# Reading a binding site on a Glycomyces CdiI domain protein

A phenylalanine sits where a loop joins a strand, with an asparagine beside it and leucines and acidic side chains nearby. This is the site on our target, a CdiI C-terminal domain-containing protein from Glycomyces, and we approach it with a 92-residue minibinder. Every structure and binding effect here is computed, not measured.

Target sequence: MLTITASTLDAAANGYFTGCLRFPDGEVEYFRSSLGHWSVERYAASWRAQFAALRRGASVAVLFTGVEDPRSANFVTGWVVYRPGDGFLYLQERLFLDSQLPVGWELRDLGRTVGERTTVTEDGHAVAEWRVRLADIDPQRTVVVTGGVI

Starting binder: MARDEWEELRLPNGRRFILDDDDDFTREEFFEIMEFLEELFGENPEQGGVSVRSLIRAFQELLEENDRVSKREIEQFILFLLRQFRRGRRRR

Here is the predicted structure of the unmutated complex.
Amino acid sequence: MLTITASTLDAAANGYFTGCLRFPDGEVEYFRSSLGHWSVERYAASWRAQFAALRRGASVAVLFTGVEDPRSANFVTGWVVYRPGDGFLYLQERLFLDSQLPVGWELRDLGRTVGERTTVTEDGHAVAEWRVRLADIDPQRTVVVTGGVI
Amino acid sequence: MARDEWEELRLPNGRRFILDDDDDFTREEFFEIMEFLEELFGENPEQGGVSVRSLIRAFQELLEENDRVSKREIEQFILFLLRQFRRGRRRR
């Protein structure tokens, strides 16, 4: 099963939470998420909504991991999740520079701007990508918020 | 410095970078960081589906609209790049 977890253990000290994606094979990818604009609960709610959209047939979703005030933010970070319809989800971590997004872009529409899935960079290097089954997302268990170590 | 909130990042080539969590970086400090990252990634420039050089250039262009980038943004940017670098050395 795939999970995305937010740990609030360090949040009061740093203004960030530590998060991770845990893949079905046991691999873990850590990230840190700013709490300057969104709360932990807002990140978790966004993740739940994106997973629900994927389960309902969306071809792409973005699990946001770095959100600041859009009036002043230089970038947003997140995991793009592609659903091409083969029974799998393909995950790639992305950073979205404000200068490279359409004027007036909104978070809810960012999935429409990410373009088609690519597996090779312009210079021929393999894209870091994770593959999971669609069945590996469980609406009840995929998003976790904890006060503990992850 | 004796501040509890200072952070130190240890990069793969052994260099250290200290983040001060109560300051925005100056333009000069930011360019030093970017030059360091370009040197680091110059041997492995294309990681994680995004050209690191293109990302650094685009970030520099964003800063032409602002005199400062927040410490949070610099930390997130550096941690993102480090994750891409580490992934380029691992096989999937």
């Amino acid at each position: 099963m795939l999970t995305i977890t937010a740990s609030t253990l360090d949040a009061a000290a740093n203004g960030y939470f530590t998060g991770c994606l845990r893949f079905p094979d046991g691999e873990v990818e850590y990230f840190r998420s700013s709490l300057g604009h969104w709360s932990v609960e807002r990140y978790a709610a966004s993740w739940r909504a994106q997973f629900a959209a994927l389960r309902r047939g969306a071809s792409v979703a973005v699990l946001f991991t770095g959100v600041e005030d859009p009036r002043s933010a230089n970038f947003v970070t997140g995991w793009v999740v592609y659903r091409p319809g083969d029974g799998f989800l393909y995950l790639q971590e992305r950073l979205f520079l404000d200068s490279q997004l359409p004027v007036g872009w909104e978070l809810r529409d960012l999935g429409r701007t990410v373009g088609e899935r690519t597996t090779v960079t312009e210079d021929g290097h393999a894209v870091a990508e994770w593959r999971v089954r669609l069945a590996d997302i469980d609406p009840q268990r995929t998003v976790v918020v904890t006060g503990g170590v992850i | 410095m004796a501040r509890d909130e200072w952070e130190e990042l240890r990069l793969p080539n052994g260099r250290r970078f200290i983040l001060d969590d109560d300051d925005d970086f100056t333009r000069e400090e930011f360019f030093e960081i970017m030059e360091f990252l370009e040197e680091l990634f110059g041997e492995n420039p294309e990681q994680g589906g995004v050209s690191v050089r293109s990302l650094i250039r685009a970030f520099q262009e964003l800063l032409e609209e602002n005199d400062r980038v927040s410490k949070r943004e610099i930390e997130q940017f550096i941690l993102f790049l480090l994750r891409q670098f580490r992934r380029g050395r691992r096989r999937r």

Substitutions are always in the binder. We compare each mutant with the reference, the best design so far.

## 1. E75L/R83Y/R92K

Does E75L/R83Y/R92K hold the target more tightly? Seemingly not; its predicted grip loosens. In the reference, Glu75, Arg83 and Arg92 form salt bridges with the target's Arg32, Glu93 and Glu27, respectively. Leucine and tyrosine cannot supply those charges, which may matter, but the mutant's position on the target is too uncertain to read new contacts.

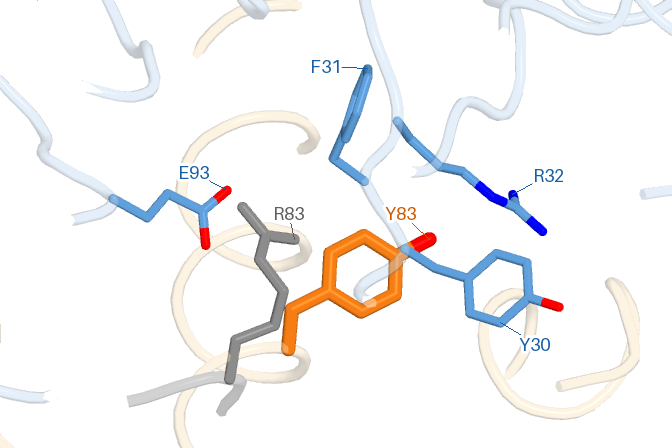
R83Y near the target's Tyr30, Phe31, Arg32 and Glu93, with the old side chain gray, the new one orange and target residues blue. Here and below, any dashes link polar atoms that lie close in one sampled model; some don't hold up in repeat predictions, and the text doesn't count them.

## 2. E46L/A58V/F80I

What should we expect from E46L/A58V/F80I? Diminished binding is predicted. Leu46 finds no lasting contact, while Val58 settles against the target's Leu97. On helix 3, Phe80 lay across the target's Glu93, Arg94 and Leu95; isoleucine reaches Thr77 and Glu93 instead, and the binder shifts. Perhaps a branched side chain covers this strand less well than a flat ring.

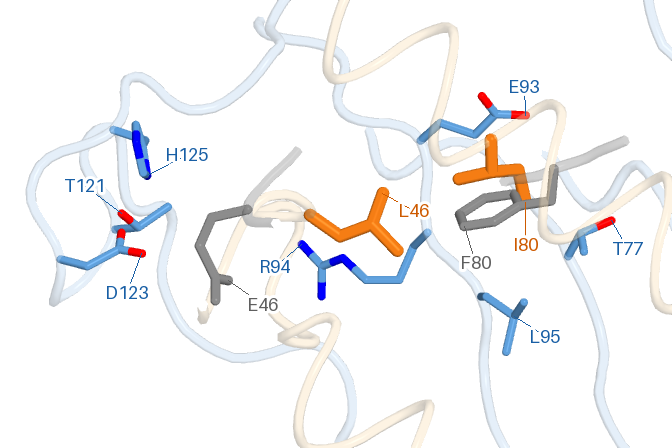
F80I and E46L, with the target's Thr77, Glu93, Arg94, Leu95 and Thr121.

## 3. D67R

Is D67R good or bad for binding? Good, by prediction. Asp67, in a binder loop, had no stable partner. Arginine forms a salt bridge with the target's Asp98 and hydrogen bonds to Asn74 and the Ala73 backbone. Its length and positive, hydrogen-donating tip plausibly suit these oxygen-rich loops. This mutant becomes the reference.

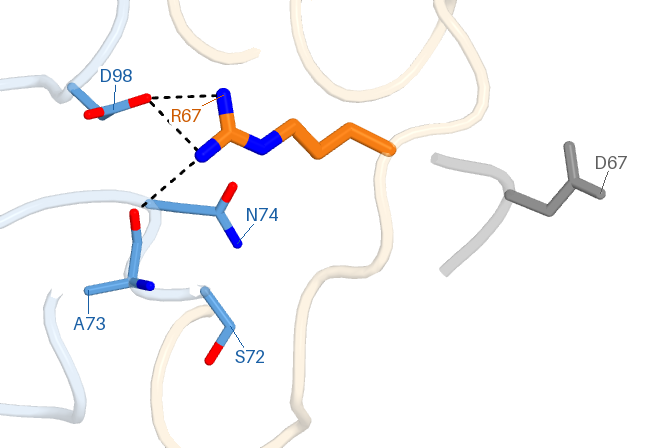
D67R by the target's Ala73, Asn74 and Asp98, with the old binder laid onto the new pose.

## 4. A2L/R72L/F80Y

What does A2L/R72L/F80Y do to affinity? The prediction leaves it about the same. Tyr80 keeps the ring's packing and adds hydrogen bonds to the target's backbone at Glu93 and Leu95. Leu72 still rests on the target's Tyr16, now also touching Ser34. However, Leu2 gives up alanine's contact with the target's Tyr30, and nearby binder residues lose theirs. Gains and losses may cancel, and the reference stays.

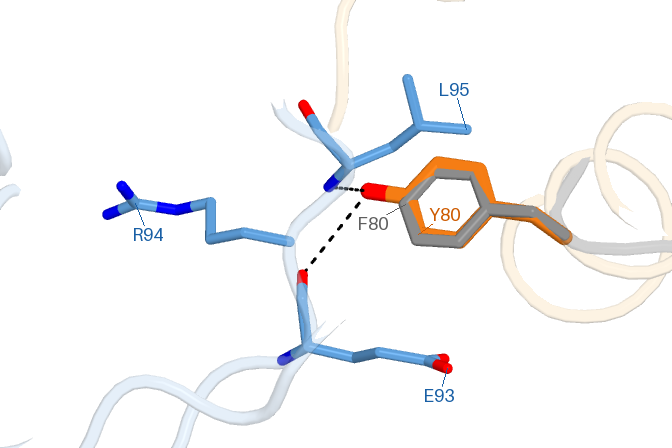
F80Y beside the target's Glu93, Arg94 and Leu95.

## 5. E73I/E75Y/F80Y

How does E73I/E75Y/F80Y alter the interaction? It weakens in the model. Tyr80 makes the same backbone bonds as before, and Tyr75 trades a salt bridge with the target's Arg32 for a hydrogen bond and packing. Ile73 cannot reproduce glutamate's hydrogen bonds to the target's Asn74, and binder residues 67 and 68 lose theirs too. That disrupted network is a likely cost.

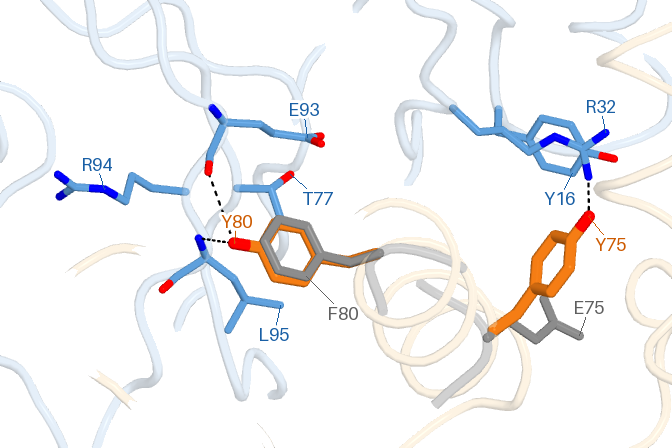
F80Y and E75Y, with the target's Tyr16, Arg32, Glu93, Arg94 and Leu95.

## 6. G48N/E73P/F77L

Does G48N/E73P/F77L tighten the hold? Apparently not; the computed hold slackens. Asn48 finds no partner, and Leu77 keeps the target's Phe75 but no longer reaches Leu95. Pro73 drops the hydrogen bonds to the target's Asn74, and the binder's Arg67 loses its polar contacts. Proline may also strain helix 3.

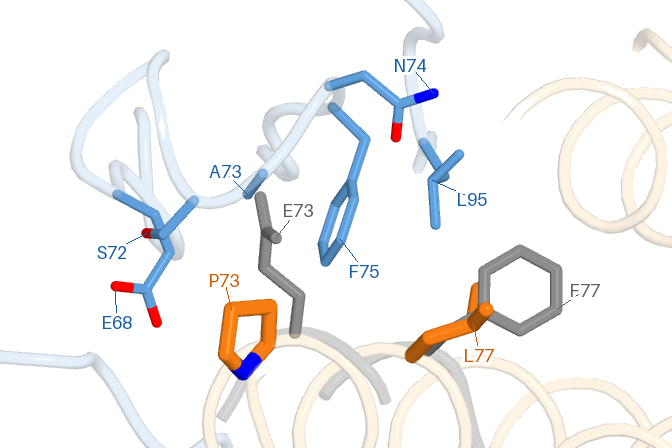
E73P and F77L near the target's Ala73, Asn74, Phe75 and Leu95.

## 7. L55R/F80Q/R87Q

What is the expected effect of L55R/F80Q/R87Q? A large drop in predicted binding. Leu55, on helix 2, nestled against the target's Leu95 and Leu97, which arginine only grazes. Gln80 loses the target's Arg94, Gln87 replaces salt bridges to Glu29 and Glu93 with hydrogen bonds, and the binder moves. Putting polar groups on a greasy patch is a plausible cause, though the substitutions cannot be separated.

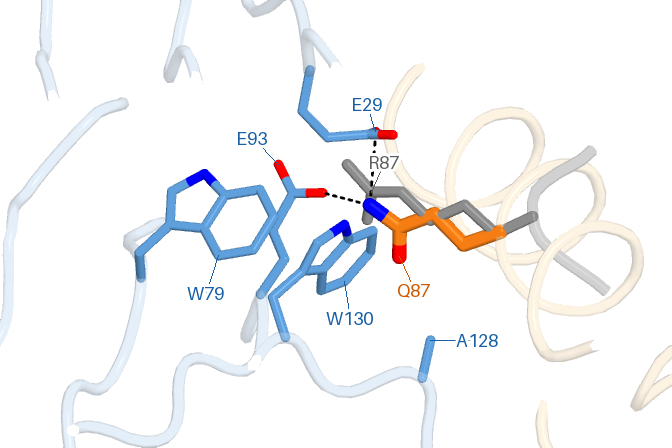
R87Q among the target's Glu29, Trp79, Glu93, Ala128 and Trp130.

## 8. G49N

Is G49N good or bad? Neither, according to the prediction. Gly49, in a binder loop, only brushed the target's Val127 and Ala128. Asparagine rests on Ala128, while the binder's Arg90 loses its salt bridge to the target's Glu29. There seems to be room here but little to gain, so the reference stands.

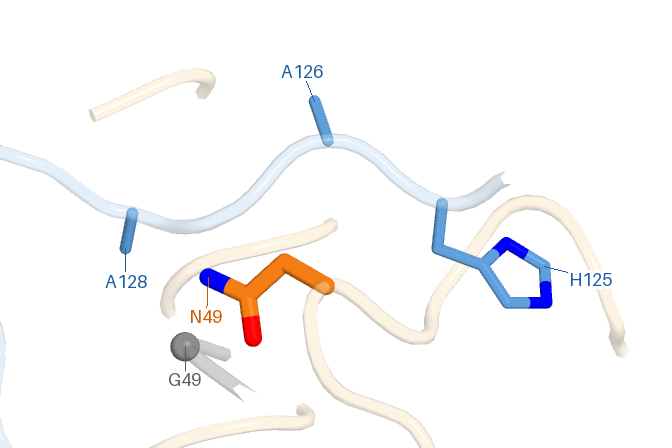
G49N near the target's His125, Ala126 and Ala128, with the old binder laid onto the new pose.

## 9. A58L/R67K/R83E

What happens to affinity with A58L/R67K/R83E? It is predicted to fall. Leu58 gains packing on the target's Leu97, but Lys67 keeps none of arginine's contacts, suggesting that positive charge alone is insufficient there. Glu83 gives up the salt bridge to the target's Glu93 and sits near Glu29, where like charges probably repel.

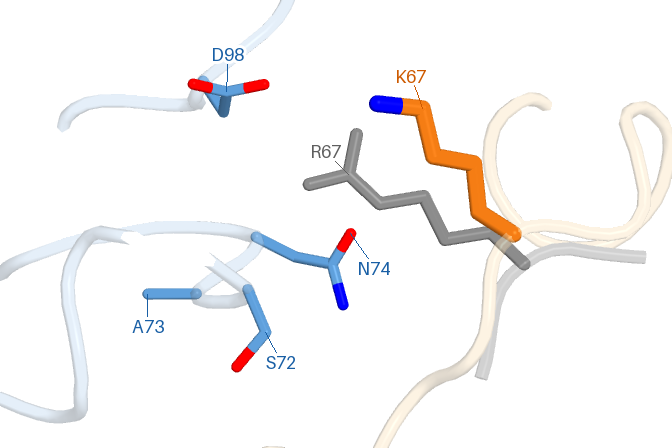
R67K beside the target's Ala73, Asn74 and Asp98.

## 10. S51E/R67Y/E73K

How does S51E/R67Y/E73K change the interaction? The modelled interaction is diminished. Ser51 hydrogen bonded to the target's Glu122 and Asp123; glutamate bonds to the Glu122 backbone but brings like charges together. Tyr67 makes no lasting contact, and Lys73 stays on the target's Phe75 while losing Asn74. Each could contribute.

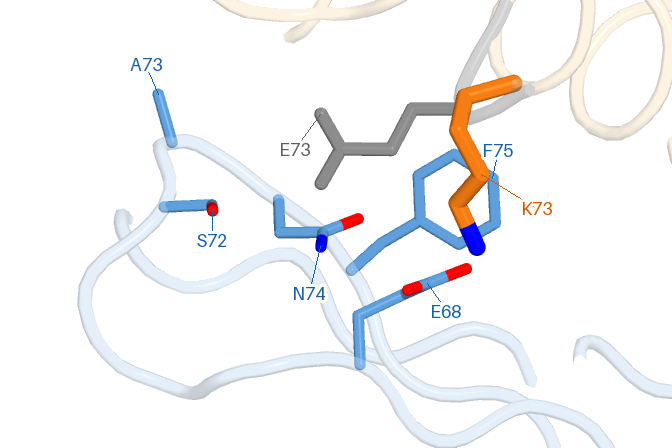
E73K near the target's Glu68, Asn74 and Phe75.

## 11. Q47S/L62Q/R87A

Does Q47S/L62Q/R87A grip more tightly? Seemingly yes, as modelled. Leu62, on helix 2, merely leaned on the target's Asn74. Glutamine hydrogen bonds to Asn74 and Ser99, and to the backbone of both and of Asp98; its amide, able to donate and accept, seems well matched. Ser47 has no steady partner, and Ala87 surrenders arginine's salt bridges and packing, so those are dispensable in this combination. Gln62 is the likeliest source of the gain, but all three substitutions enter the reference together.

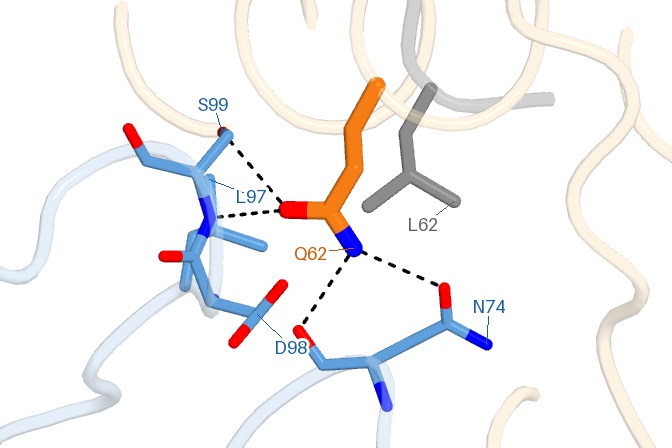
L62Q with the target's Asn74, Leu97, Asp98 and Ser99.

## 12. Q84K

What should Q84K do to binding? Essentially no effect is expected. Gln84, on helix 3, hydrogen bonds to the target's Glu93, and lysine bonds to that residue's backbone. No salt bridge forms, which may be why the added charge buys nothing. We keep the reference.

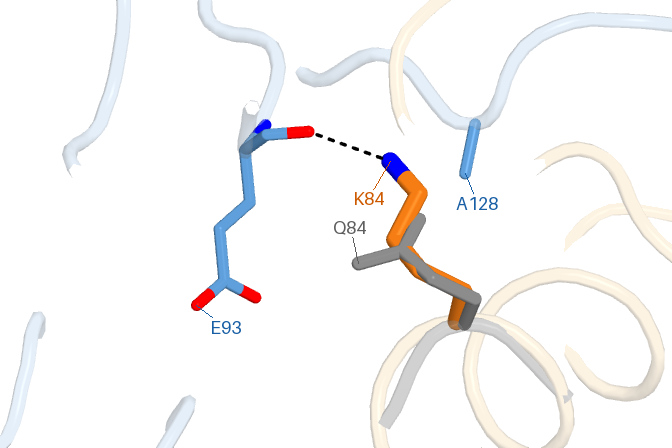
Q84K near the target's Glu93 and Ala128.

## 13. Q62H/R67Q/F80Y

Is Q62H/R67Q/F80Y good or bad? Very bad for predicted binding. His62 still bonds to the target's Asn74 and Ser99 but loses glutamine's backbone bonds, and Gln67 lets go of the target's Asp98. Tyr80 again adds its backbone bonds. Since it also appeared in a neutral mutant, suspicion falls mainly on positions 62 and 67.

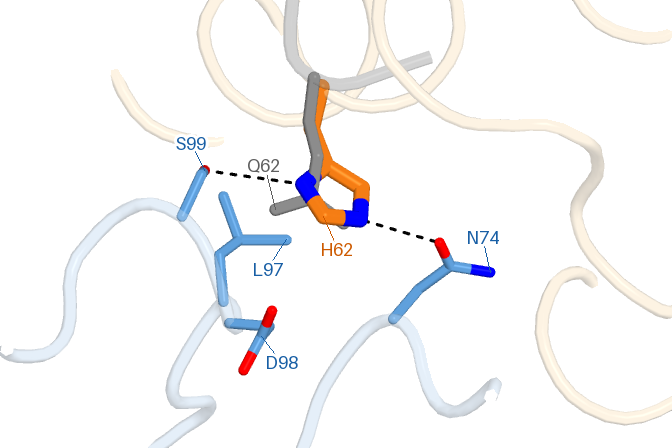
Q62H beside the target's Asn74, Asp98 and Ser99.

## 14. M34L/F59L/R68H

What does M34L/F59L/R68H do to affinity? It raises the predicted affinity. Position 34, on helix 1, has no steady target contact either way. Leu59 keeps the target's Leu97 but gives up phenylalanine's contacts with Asn74 and Phe75, and His68 preserves a backbone hydrogen bond to Asn74. The target's Arg32 switches partners from the binder's Glu75 to Asp20. These contacts do not explain the gain, but the mutant becomes the reference.

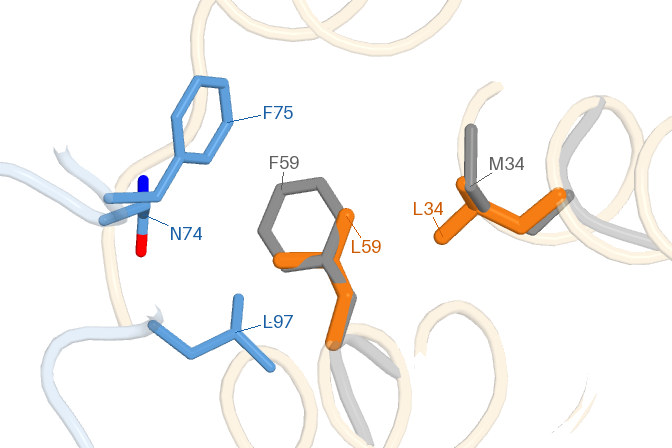
F59L and M34L, with the target's Asn74, Phe75 and Leu97.

## 15. E5V/E7D/K71R

How does E5V/E7D/K71R affect the interaction? It is predicted to weaken. None of these positions holds the target, before or after. The target's Arg32 pairs with the binder's Asp4 instead of Asp20, but the contacts offer no clear cause.

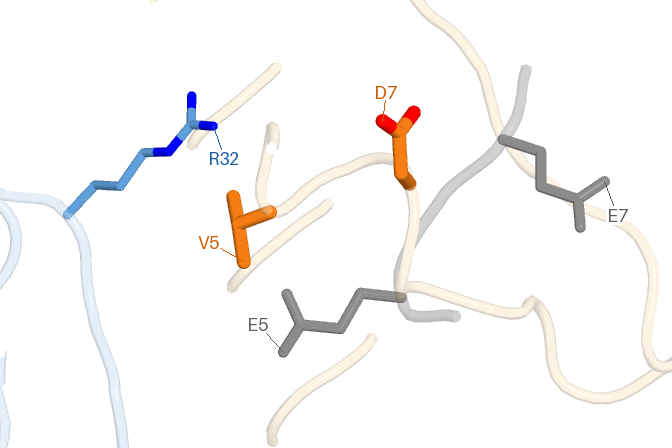
E5V and E7D, with the target's Arg32 and the old binder laid onto the new pose.

## 16. E7D/E46L/A58G

Does E7D/E46L/A58G hold on more tightly? Seemingly not; the computed grip stays similar. Asp7 has no target partner, and positions 46 and 58 only skim the surface before and after. The binder's Pro45 gains packing on the target's Ala126 and Val127, while its Glu43 nears the like-charged Asp123, perhaps offsetting that. The reference stays.

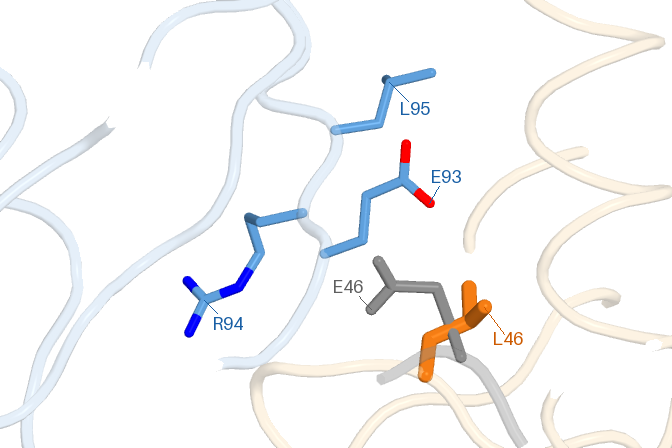
E46L near the target's Glu93, Arg94 and Leu95.

## What does this target want?

The best design is mutant 14, carrying M34L/Q47S/F59L/L62Q/R67/R68H/R87A, where position 67 holds the arginine from D67R. It is predicted to bind far better than the start, with a confidently modelled interface.

Final binder: MARDEWEELRLPNGRRFILDDDDDFTREEFFEILEFLEELFGENPESGGVSVRSLIRALQEQLEENRHVSKREIEQFILFLLRQFRAGRRRR

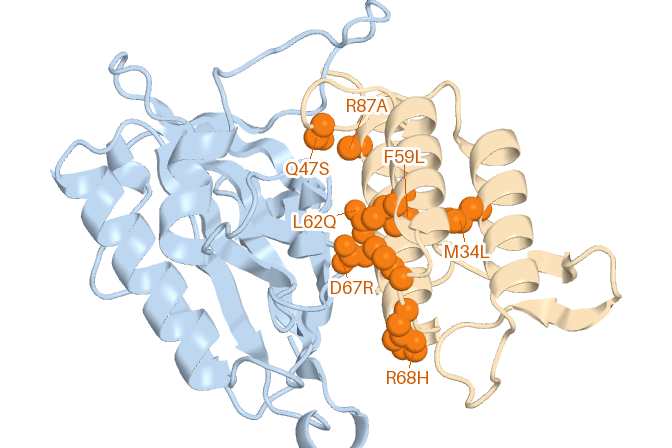
The whole final complex, with the target pale blue, the binder pale orange and side chains that differ from the start as orange spheres.

The predictions favor a polar network around the target's Asn74, Asp98 and Ser99, supplied by the binder's Gln62, Arg67 and Glu73. Only arginine at 67 shows its benefit in isolation; lysine, tyrosine and glutamine there make no stable contact, and every mutant replacing Glu73 fares worse.

Beside that network, they favor nonpolar cover for the target's Phe75, Leu95 and Leu97: leucines at binder positions 55 and 59, and aromatic rings at 77 and 80. Tyrosine at 80 adds hydrogen bonds without a demonstrated advantage. Toward the target's acidic Glu93 and Glu29, the favored design keeps Arg83, Gln84 and Arg90, while Arg87 can go.

The predictions argue against polar side chains on the leucine patch, acids at binder positions 51 and 83 facing the target's glutamates, and anything that strips hydrogen bonds from the target's Asn74.